# A nanobody against a Clostridium type II secretion protein E domain

The target was a bacterial type II secretion system protein E domain-containing protein from Clostridium.

Target sequence: MVGEIRDSETANISIRAAITGHLVLSTLHTKDASSTAIRLSDMEVSDYLIADSLVAVIAQRLVRKICPYCKEEYIPSNKERKLLNLHDNMKVYKGKGCKFCNGSGYKGRRAIFEIMYLDDIHRELLREKETSKKIKEYSVEKGMMDIRSKHRELVLKGITTIEEMMRNSYGYI

Starting nanobody, numbered sequentially along its chain: EVQLVESGGGLVQAGESLRLSCAASGSIAGFDAVGWYRQPPGKQREGVAAIYNFGLTDYAESVKGRFAISKANAKNTVYLQMNSLRPEDTAVYYCKVDTQYPDYWGQGTQVTVSS

Here is the predicted structure of the unmutated complex.
């Protein structure tokens, strides 16, 4: 296991281990799963080696959960509704703020994930130096639930807030 | 780019049922939401029912228990089953598809419920 890949030396060592048949588990700082190959390429790893060695990429976020002691339903504003593509009847939730959450409206956190499993088409897209946008588009078409979709689901299920979703956005809003 | 065609509207008596269909020109499986709005005579358009891409549904309070939304992804079609119709359900019913950027609307289908 490699704790974090931060430079080209560590990236190349990790790729060489994976190509020789080892399972390599490591981390990178990227905004989403589709950007990982681009980040490795920026660390001077050959796109062909990336395509041959990368099996799966997991992007994770932590989101704050609504405090159960002050949770309340509200009708989202028109701006909030458009941001999340909510119909008129959809209700959302927030924490009012109470002594149990020290006024924040939040208590606890939950991880959300997007998981990109690479197939032969992903590998061809990498070898062709395609953009992270196109890699993401293909992944979503194949059935990947991206971070935005997972976040939106938690908002609509009343687990977290629209405000928390906006706080954690990196270009997906 | 998504074209929506509604069908199944018409004139019915109170207490009867209708099933509306909305055929999309492309896949509806990955959109944020698909659903139905209606515009009663002389009133603002209002939301009726929606089904979200993760399967959650919502309904206007006035139609809960009477209306049911469903979708058939293989046919790119959204349905609205309307049971126990009332005169106040009289409206033009619109299919809507919500994406991250543009929303798409159908042209509408008239539903008229007589006493």
């Amino acid at each position: 296991m490699v704790g974090e890949i931060r430079d080209s030396e560590t990236a190349n060592i990790s790729i060489r281990a994976a190509i020789t048949g080892h399972l390599v588990l490591s981390t990178l700082h990227t905004k989403d799963a589709s950007s990982t190959a681009i980040r490795l390429s920026d660390m001077e790893v050959s796109d062909y080696l990336i395509a041959d060695s990368l099996v799966a990429v997991i992007a994770q976020r932590l989101v704050r959960k609504i405090c159960p002691y002050c949770k309340e339903e509200y009708i989202p504003s028109n701006k909030e509704r458009k941001l999340l593509n909510l119909h008129d009847n959809m209700k959302v939730y927030k924490g009012k703020g109470c002594k149990f959450c020290n006024g924040s409206g939040y208590k606890g956190r939950r991880a959300i994930f997007e998981i990109m499993y690479l197939d032969d088409i992903h590998r061809e897209l990498l070898r062709e130096k395609e953009t992270s946008k196109k890699i993401k588009e293909y992944s979503v078409e194949k059935g990947m639930m991206d971070i935005r979709s997972k976040h939106r689901e938690l908002v609509l299920k009343g687990i977290t807030t629209i405000e928390e979703m906006m706080r954690n956005s990196y270009g997906y809003i | 780019e998504v074209q929506l065609v509604e069908s199944g509207g018409g004139l019915v008596q109170a207490g009867e049922s209708l099933r509306l269909s909305c055929a999309a020109s492309g896949s509806i499986a990955g959109f944020d939401a698909v659903g139905w709005y209606r515009q009663p005579p002389g009133k603002q358009r209002e939301g009726v029912a929606a089904i979200y891409n993760f399967g959650l549904t919502d309904y206007a309070e006035s139609v809960k228990g009477r209306f049911a939304i469903s979708k058939a992804n293989a046919k790119n079609t959204v349905y609205l089953q309307m049971n126990s119709l009332r005169p106040e359900d009289t409206a033009v019913y619109y299919c809507k598809v919500d994406t991250q950027y543009p929303d798409y609307w159908g042209q509408g289908t008239q539903v008229t419920v007589s006493s």

All structures and binding effects described here were computed, not measured.

## The binder's CDR loops and the target's arginines

The first candidate carried G35S, A50S and Q100D, and predicted binding was greatly reduced. In the starting design, binder Ala50 lay against target His87, Gly35 grazed the same residue, and Gln100 rested on target Arg148. The candidate could not be placed reliably. The serines may have crowded the histidine, but the edits were not tested separately.

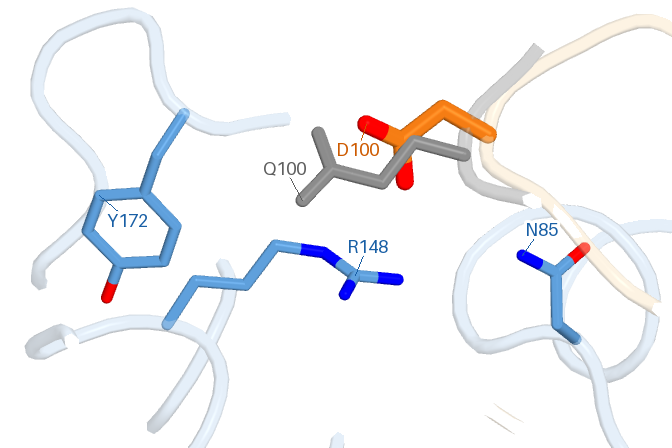
Q100D overlaid on the earlier pose near target Asn85, Arg148 and Tyr172, with the old side chain gray, the new one orange and target residues blue. Here and below, any dashes link polar atoms that lie close in one sampled model; the text goes by what most predictions agree on, which may be fewer bonds.

With D32E, Y52Q and F54Y, predicted binding was again sharply reduced, and no dependable pose emerged. Binder Asp32 had formed a salt bridge with target Arg148. Binder Tyr52 had covered target Leu86, Met90 and Leu156 and hydrogen-bonded to the His87 backbone, while binder Phe54 lay on target Glu153 and Leu156. Glutamine probably replaced an aromatic ring poorly on this largely nonpolar patch.

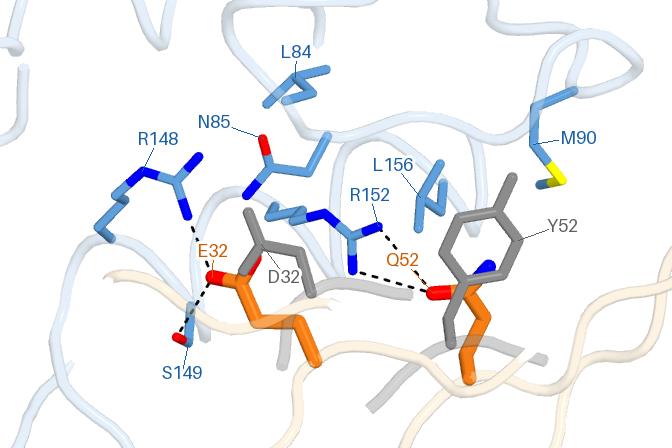
D32E and Y52Q near target Asn85, Met90, Arg148, Arg152 and Leu156.

Pairing G30R with D32E improved predicted binding. Binder Gly30 had made no lasting contact, whereas Arg30 reached target Glu141, placing positive charge near an acidic helix surface. Binder Glu32 kept the hydrogen bond to target Asn85 and formed salt bridges with both Arg148 and Arg152. Neither edit could be credited alone, and both were carried into the current lead.

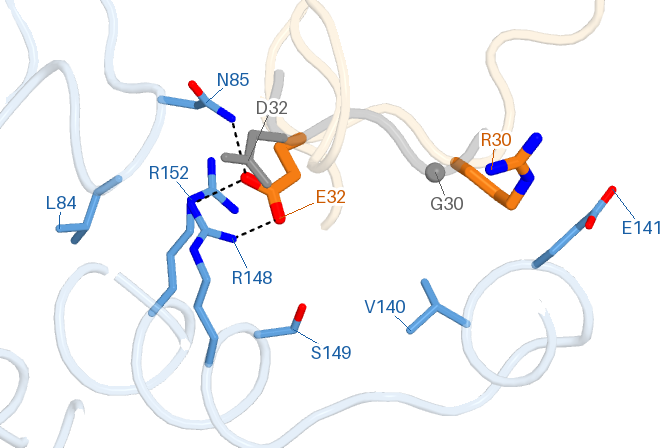
G30R and D32E near target Asn85, Val140, Glu141, Arg148 and Arg152.

## The target's Asn85–Met90 loop

The next candidate combined the reversion E32D with D58Q, and predicted binding was strongly reduced. Binder Asp32 still engaged both target arginines. Binder Gln58 traded the aspartate's hydrogen bond to the target Met90 backbone for bonds to the Asp88 and Asn89 backbone, and binder Gln100 lost a bond to target Asp146. These modest changes did not explain so large a drop.

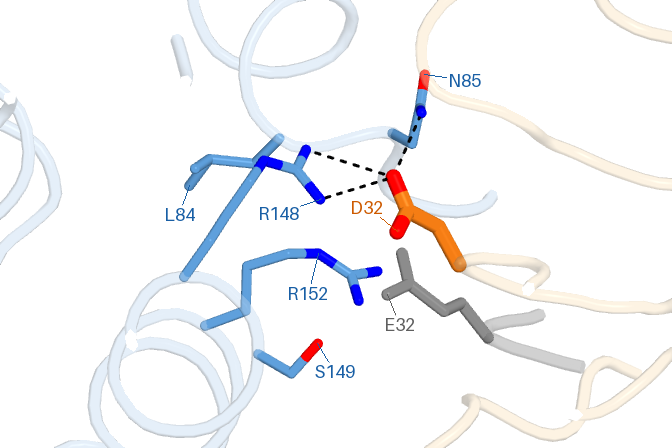
E32D near target Asn85, Arg148, Ser149 and Arg152.

Y52R, D58N and D98N together reduced predicted binding by a wide margin and left the pose uncertain. In the current lead, binder Tyr52 and Asp58 both touched target Met90, and binder Asp98 sat against target Asn85. Removing acids while adding an arginine made the binder more positive, which may have been unfavorable near target Arg152.

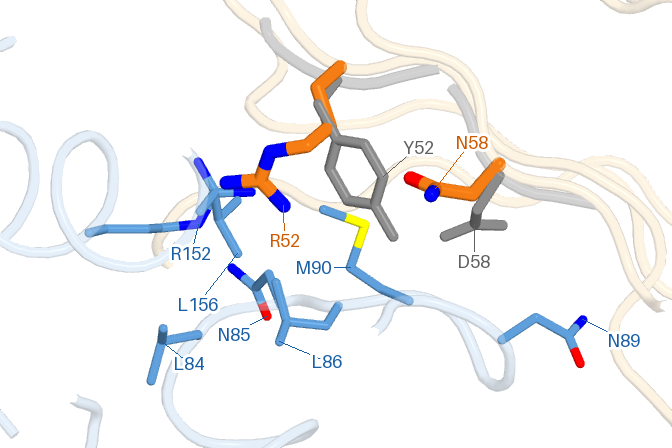
Y52R and D58N overlaid on the earlier pose near target Leu86, Asn89, Met90 and Arg152.

Predicted binding was essentially unchanged by E32D, A33V and D98Q. Binder Asp32 preserved the salt bridges, and Val33 only brushed the target. Where binder Asp98 had simply rested on target Asn85, Gln98 hydrogen-bonded to it and to the Leu86 backbone. Binder Gln100 again lost target Asp146, so gains and losses may have cancelled. The current lead was kept.

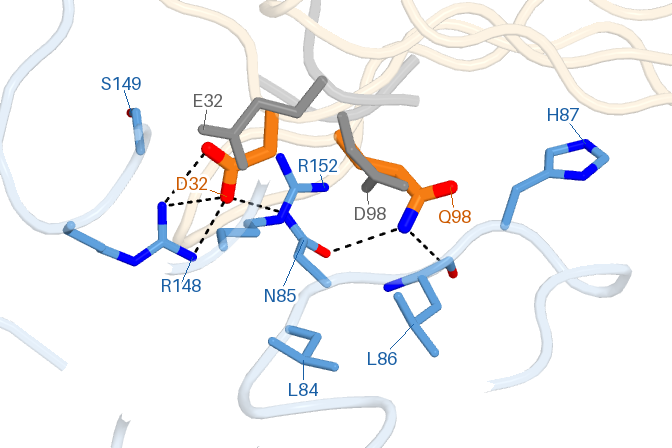
E32D and D98Q near target Asn85, Leu86, Arg148 and Arg152.

A candidate with L56S and T99I showed greatly reduced predicted binding and no reliable placement. Binder Leu56 had touched target Leu156, a nonpolar contact that serine would struggle to supply. Binder Thr99 had bonded to target Asn85 through its backbone, so any harm from isoleucine was probably indirect.

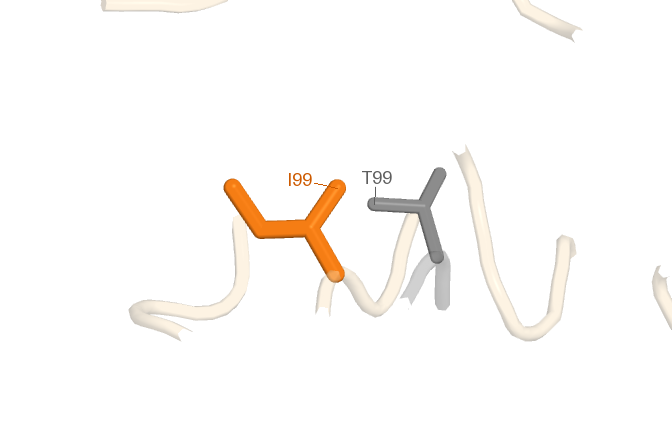
T99I, with no target residue close enough to be drawn.

Y52R, F54L and Q100V also left predicted binding far reduced, with the pose unresolved. The edits removed the binder's aromatic rings from target Leu86, Met90 and Leu156, along with the amide that bonded to target Asp146. Any of these losses could have contributed.

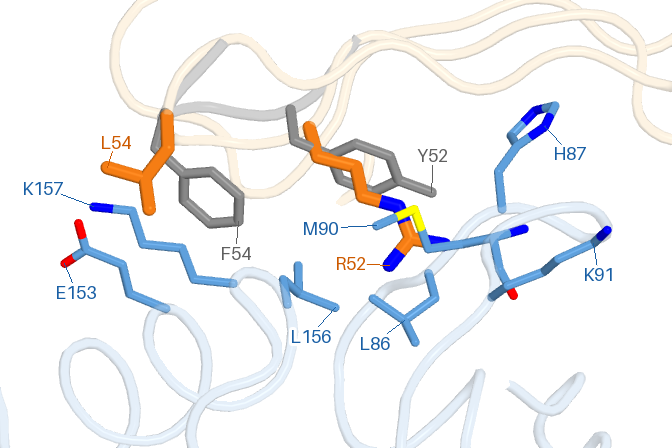
Y52R and F54L overlaid on the earlier pose near target Leu86, Met90, Glu153 and Leu156.

When A33V, D58Q and D98Q were combined, predicted binding was improved. Binder Val33 made only light contact, but Gln58 bonded to the backbone of target Asp88 and Asn89, and Gln98 to target Asn85 and the Leu86 backbone. Binder Tyr37, in the framework, gained hydrogen bonds to target His87, although Tyr52 lost target Met90 and Leu56 loosened from target Leu156.

Glutamine can both donate and accept hydrogen bonds, which plausibly suited this exposed loop. Yet each edit had already appeared in a candidate that did not improve, so the combination seemed to matter. All three joined the current lead.

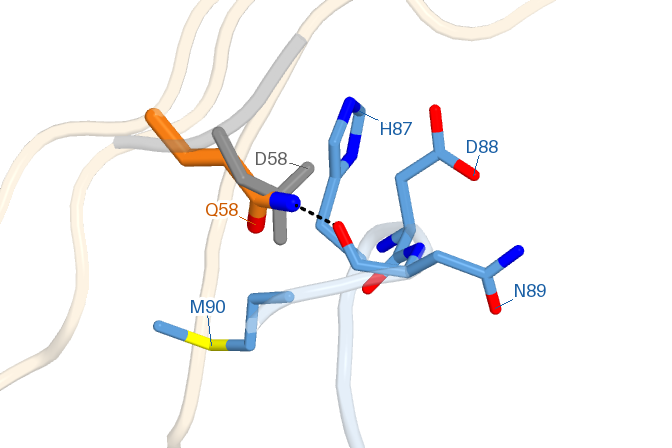
D58Q near target His87, Asp88, Asn89 and Met90.

## CDR2 and the surface around target Leu156

E32Y, Y52D and Q58T brought heavily reduced predicted binding and no trustworthy pose. Tyrosine at binder position 32 could not form salt bridges with the target arginines. Aspartate at 52 put a charge where a ring had covered target Leu86 and Leu156, and threonine at 58 was probably too short for the glutamine's backbone bonds.

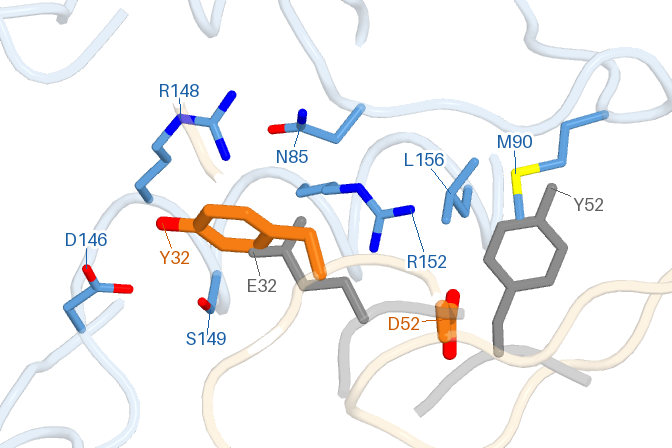
E32Y and Y52D near target Asn85, Arg148, Arg152 and Leu156.

Predicted binding was likewise much reduced with V33I, A50T and Y52R, and the complex could not be modelled with confidence. Binder Val33 and Ala50 both bordered target His87, where larger, branched side chains may not have fitted. Arginine again displaced the Tyr52 ring from the target's leucines.

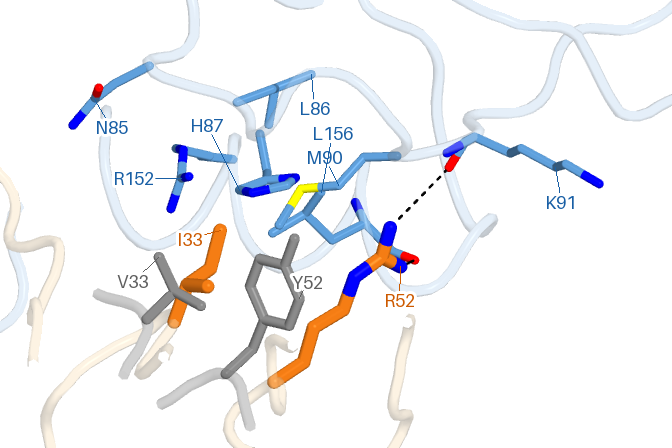
V33I and Y52R near target Leu86, His87, Arg152 and Leu156.

The pair Y52N and F54Y reduced predicted binding severely, leaving the placement in doubt. Asparagine offered little nonpolar surface at binder position 52. Binder Phe54 had lain along target Glu153, Leu156 and Lys157, where an added hydroxyl may have been hard to accommodate.

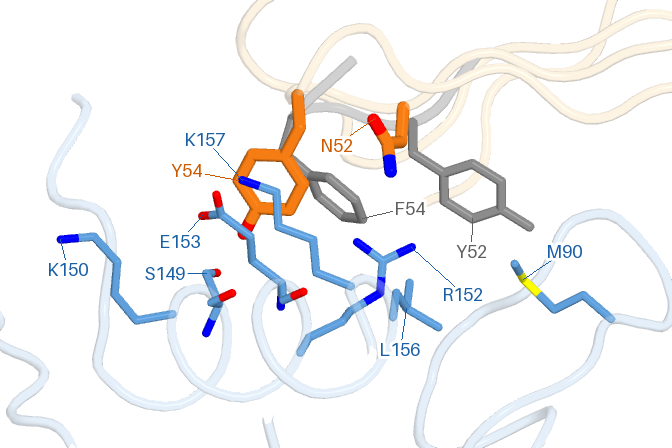
Y52N and F54Y overlaid on the earlier pose near target Met90, Glu153, Leu156 and Lys157.

For Y52L, N53Y and F54Y, predicted binding was greatly reduced, again without a settled pose. Leucine kept binder position 52 nonpolar but lacked the hydroxyl available for bonding to the target His87 backbone. N53Y also replaced a small binder side chain bonded to target Arg152. Nonpolar character alone may not have sufficed at 52, though the accompanying edits clouded that inference.

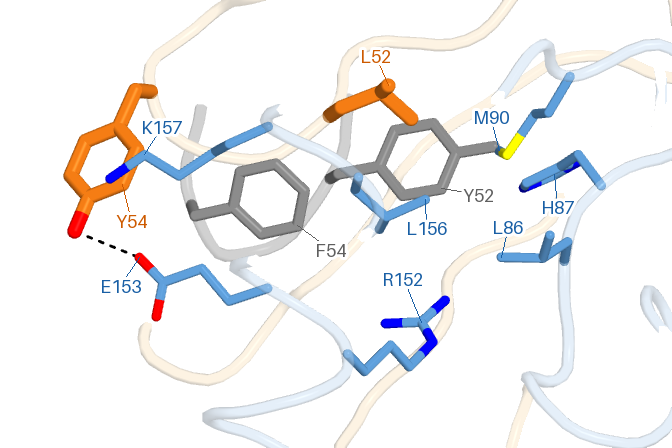
Y52L and F54Y near target Leu86, His87, Glu153 and Leu156.

## Polar contacts around target Asn85 and Arg152

The candidate with V33L, N53S and Q58L had markedly reduced predicted binding. Binder Leu33 only grazed target His87, and Ser53 no longer bonded to target Arg152. Binder Leu58 lay against target His87, Asn89 and Met90 but gave up the glutamine's hydrogen bonds. Binder Glu32 also lost its links to target Asn85 and Arg148, suggesting that extra nonpolar contact could not repay a disrupted polar network.

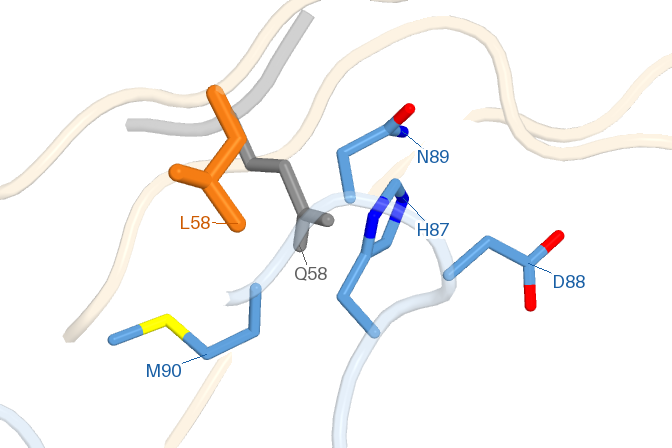
Q58L near target His87, Asp88, Asn89 and Met90.

E32Q with F54L left predicted binding steeply reduced. Neutral binder Gln32 still hydrogen-bonded to target Arg152, but the salt bridges were gone. Binder Leu54 left target Leu156 for Met145, Ser149 and Lys150, while binder Tyr37, Gln58 and Gln98 each lost bonds to the target loop. Either the missing charge or the missing ring may have unsettled the interface.

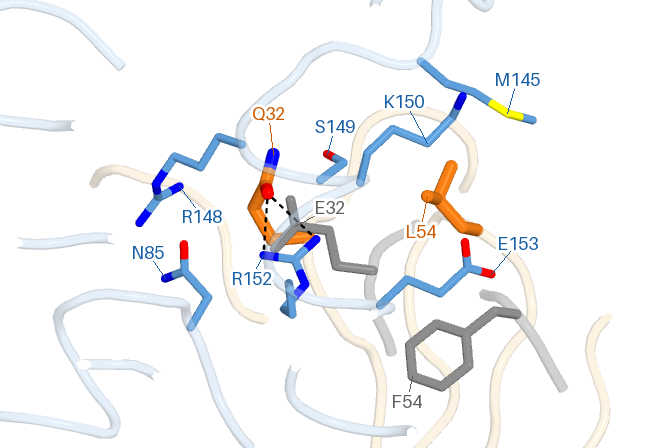
E32Q and F54L near target Asn85, Met145, Arg148, Arg152 and Glu153.

After L56M, Q98G and T99L, predicted binding was far reduced. Binder Met56 gained firmer contact with target Leu156, but Gly98 had no side chain to bond with target Asn85 or Leu86, and Leu99 merely leaned on Asn85. The binder shifted, and its Glu32, Tyr37 and Asn53 lost hydrogen bonds too. The original CDR3 residues had probably helped hold the pose.

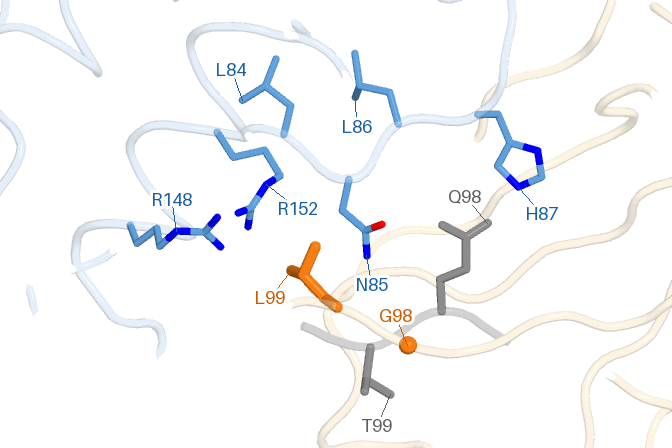
Q98G and T99L near target Asn85, Leu86, His87 and Arg152.

With E32D, V34I and P102S, predicted binding was improved. Binder Asp32 retained the glutamate's polar contacts, while positions 34 and 102 made no persistent target contact before or after. Elsewhere, binder Arg30 gained a salt bridge to target Glu137, and binder Asn53 bonded to target Ser149. The edits may have adjusted the binder's loops indirectly, but none was isolated. All were kept.

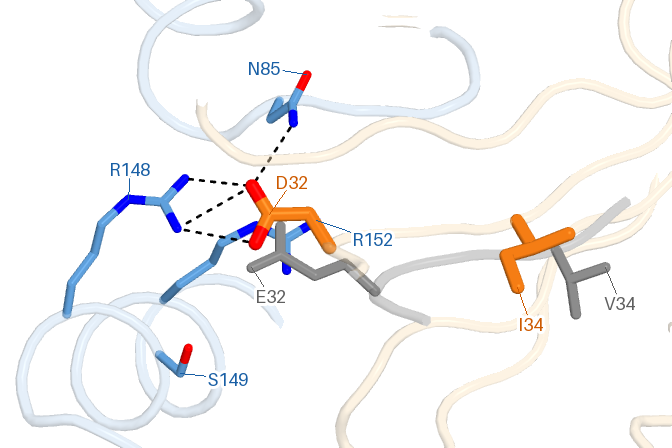
E32D and V34I near target Asn85, Arg148, Ser149 and Arg152.

## The whole interface

That last candidate was the best overall, with a confidently modelled interface and predicted binding greatly improved over the start. It carried G30R, A33V, V34I, D58Q, D98Q and P102S, with position 32 back at aspartate.

Final nanobody: EVQLVESGGGLVQAGESLRLSCAASGSIARFDVIGWYRQPPGKQREGVAAIYNFGLTQYAESVKGRFAISKANAKNTVYLQMNSLRPEDTAVYYCKVQTQYSDYWGQGTQVTVSS

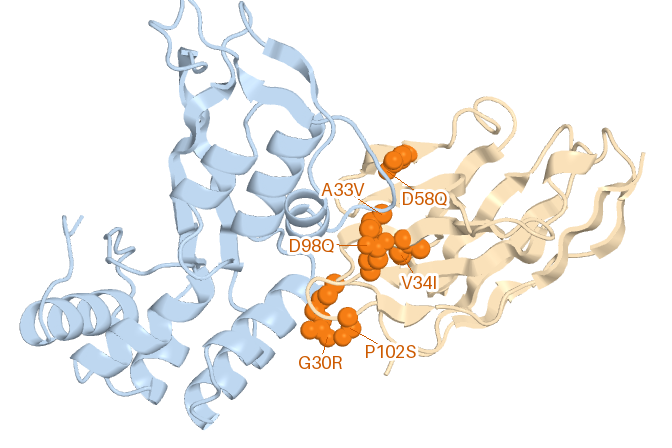
The final complex, with the target pale blue, the binder pale orange and side chains that differ from the start as orange spheres.

The predictions favored an acid, aspartate or glutamate, at binder position 32 to meet target Arg148 and Arg152, with binder Asn53 bonding nearby. They favored binder Tyr52 and Phe54 over the surface around target Leu156, since every replacement accompanied a large loss, though always alongside other edits. Along the target's Asn85–Met90 loop, they favored hydrogen bonding from binder Tyr37, Gln58, Gln98 and the Thr99 backbone, with small Ala50 beside target His87. Binder Arg30 supplied a complementary charge near target Glu137.

The predictions argued against neutralizing binder position 32, altering the CDR2 aromatic pair, enlarging position 50, or trading hydrogen bonds to the target loop for nonpolar bulk.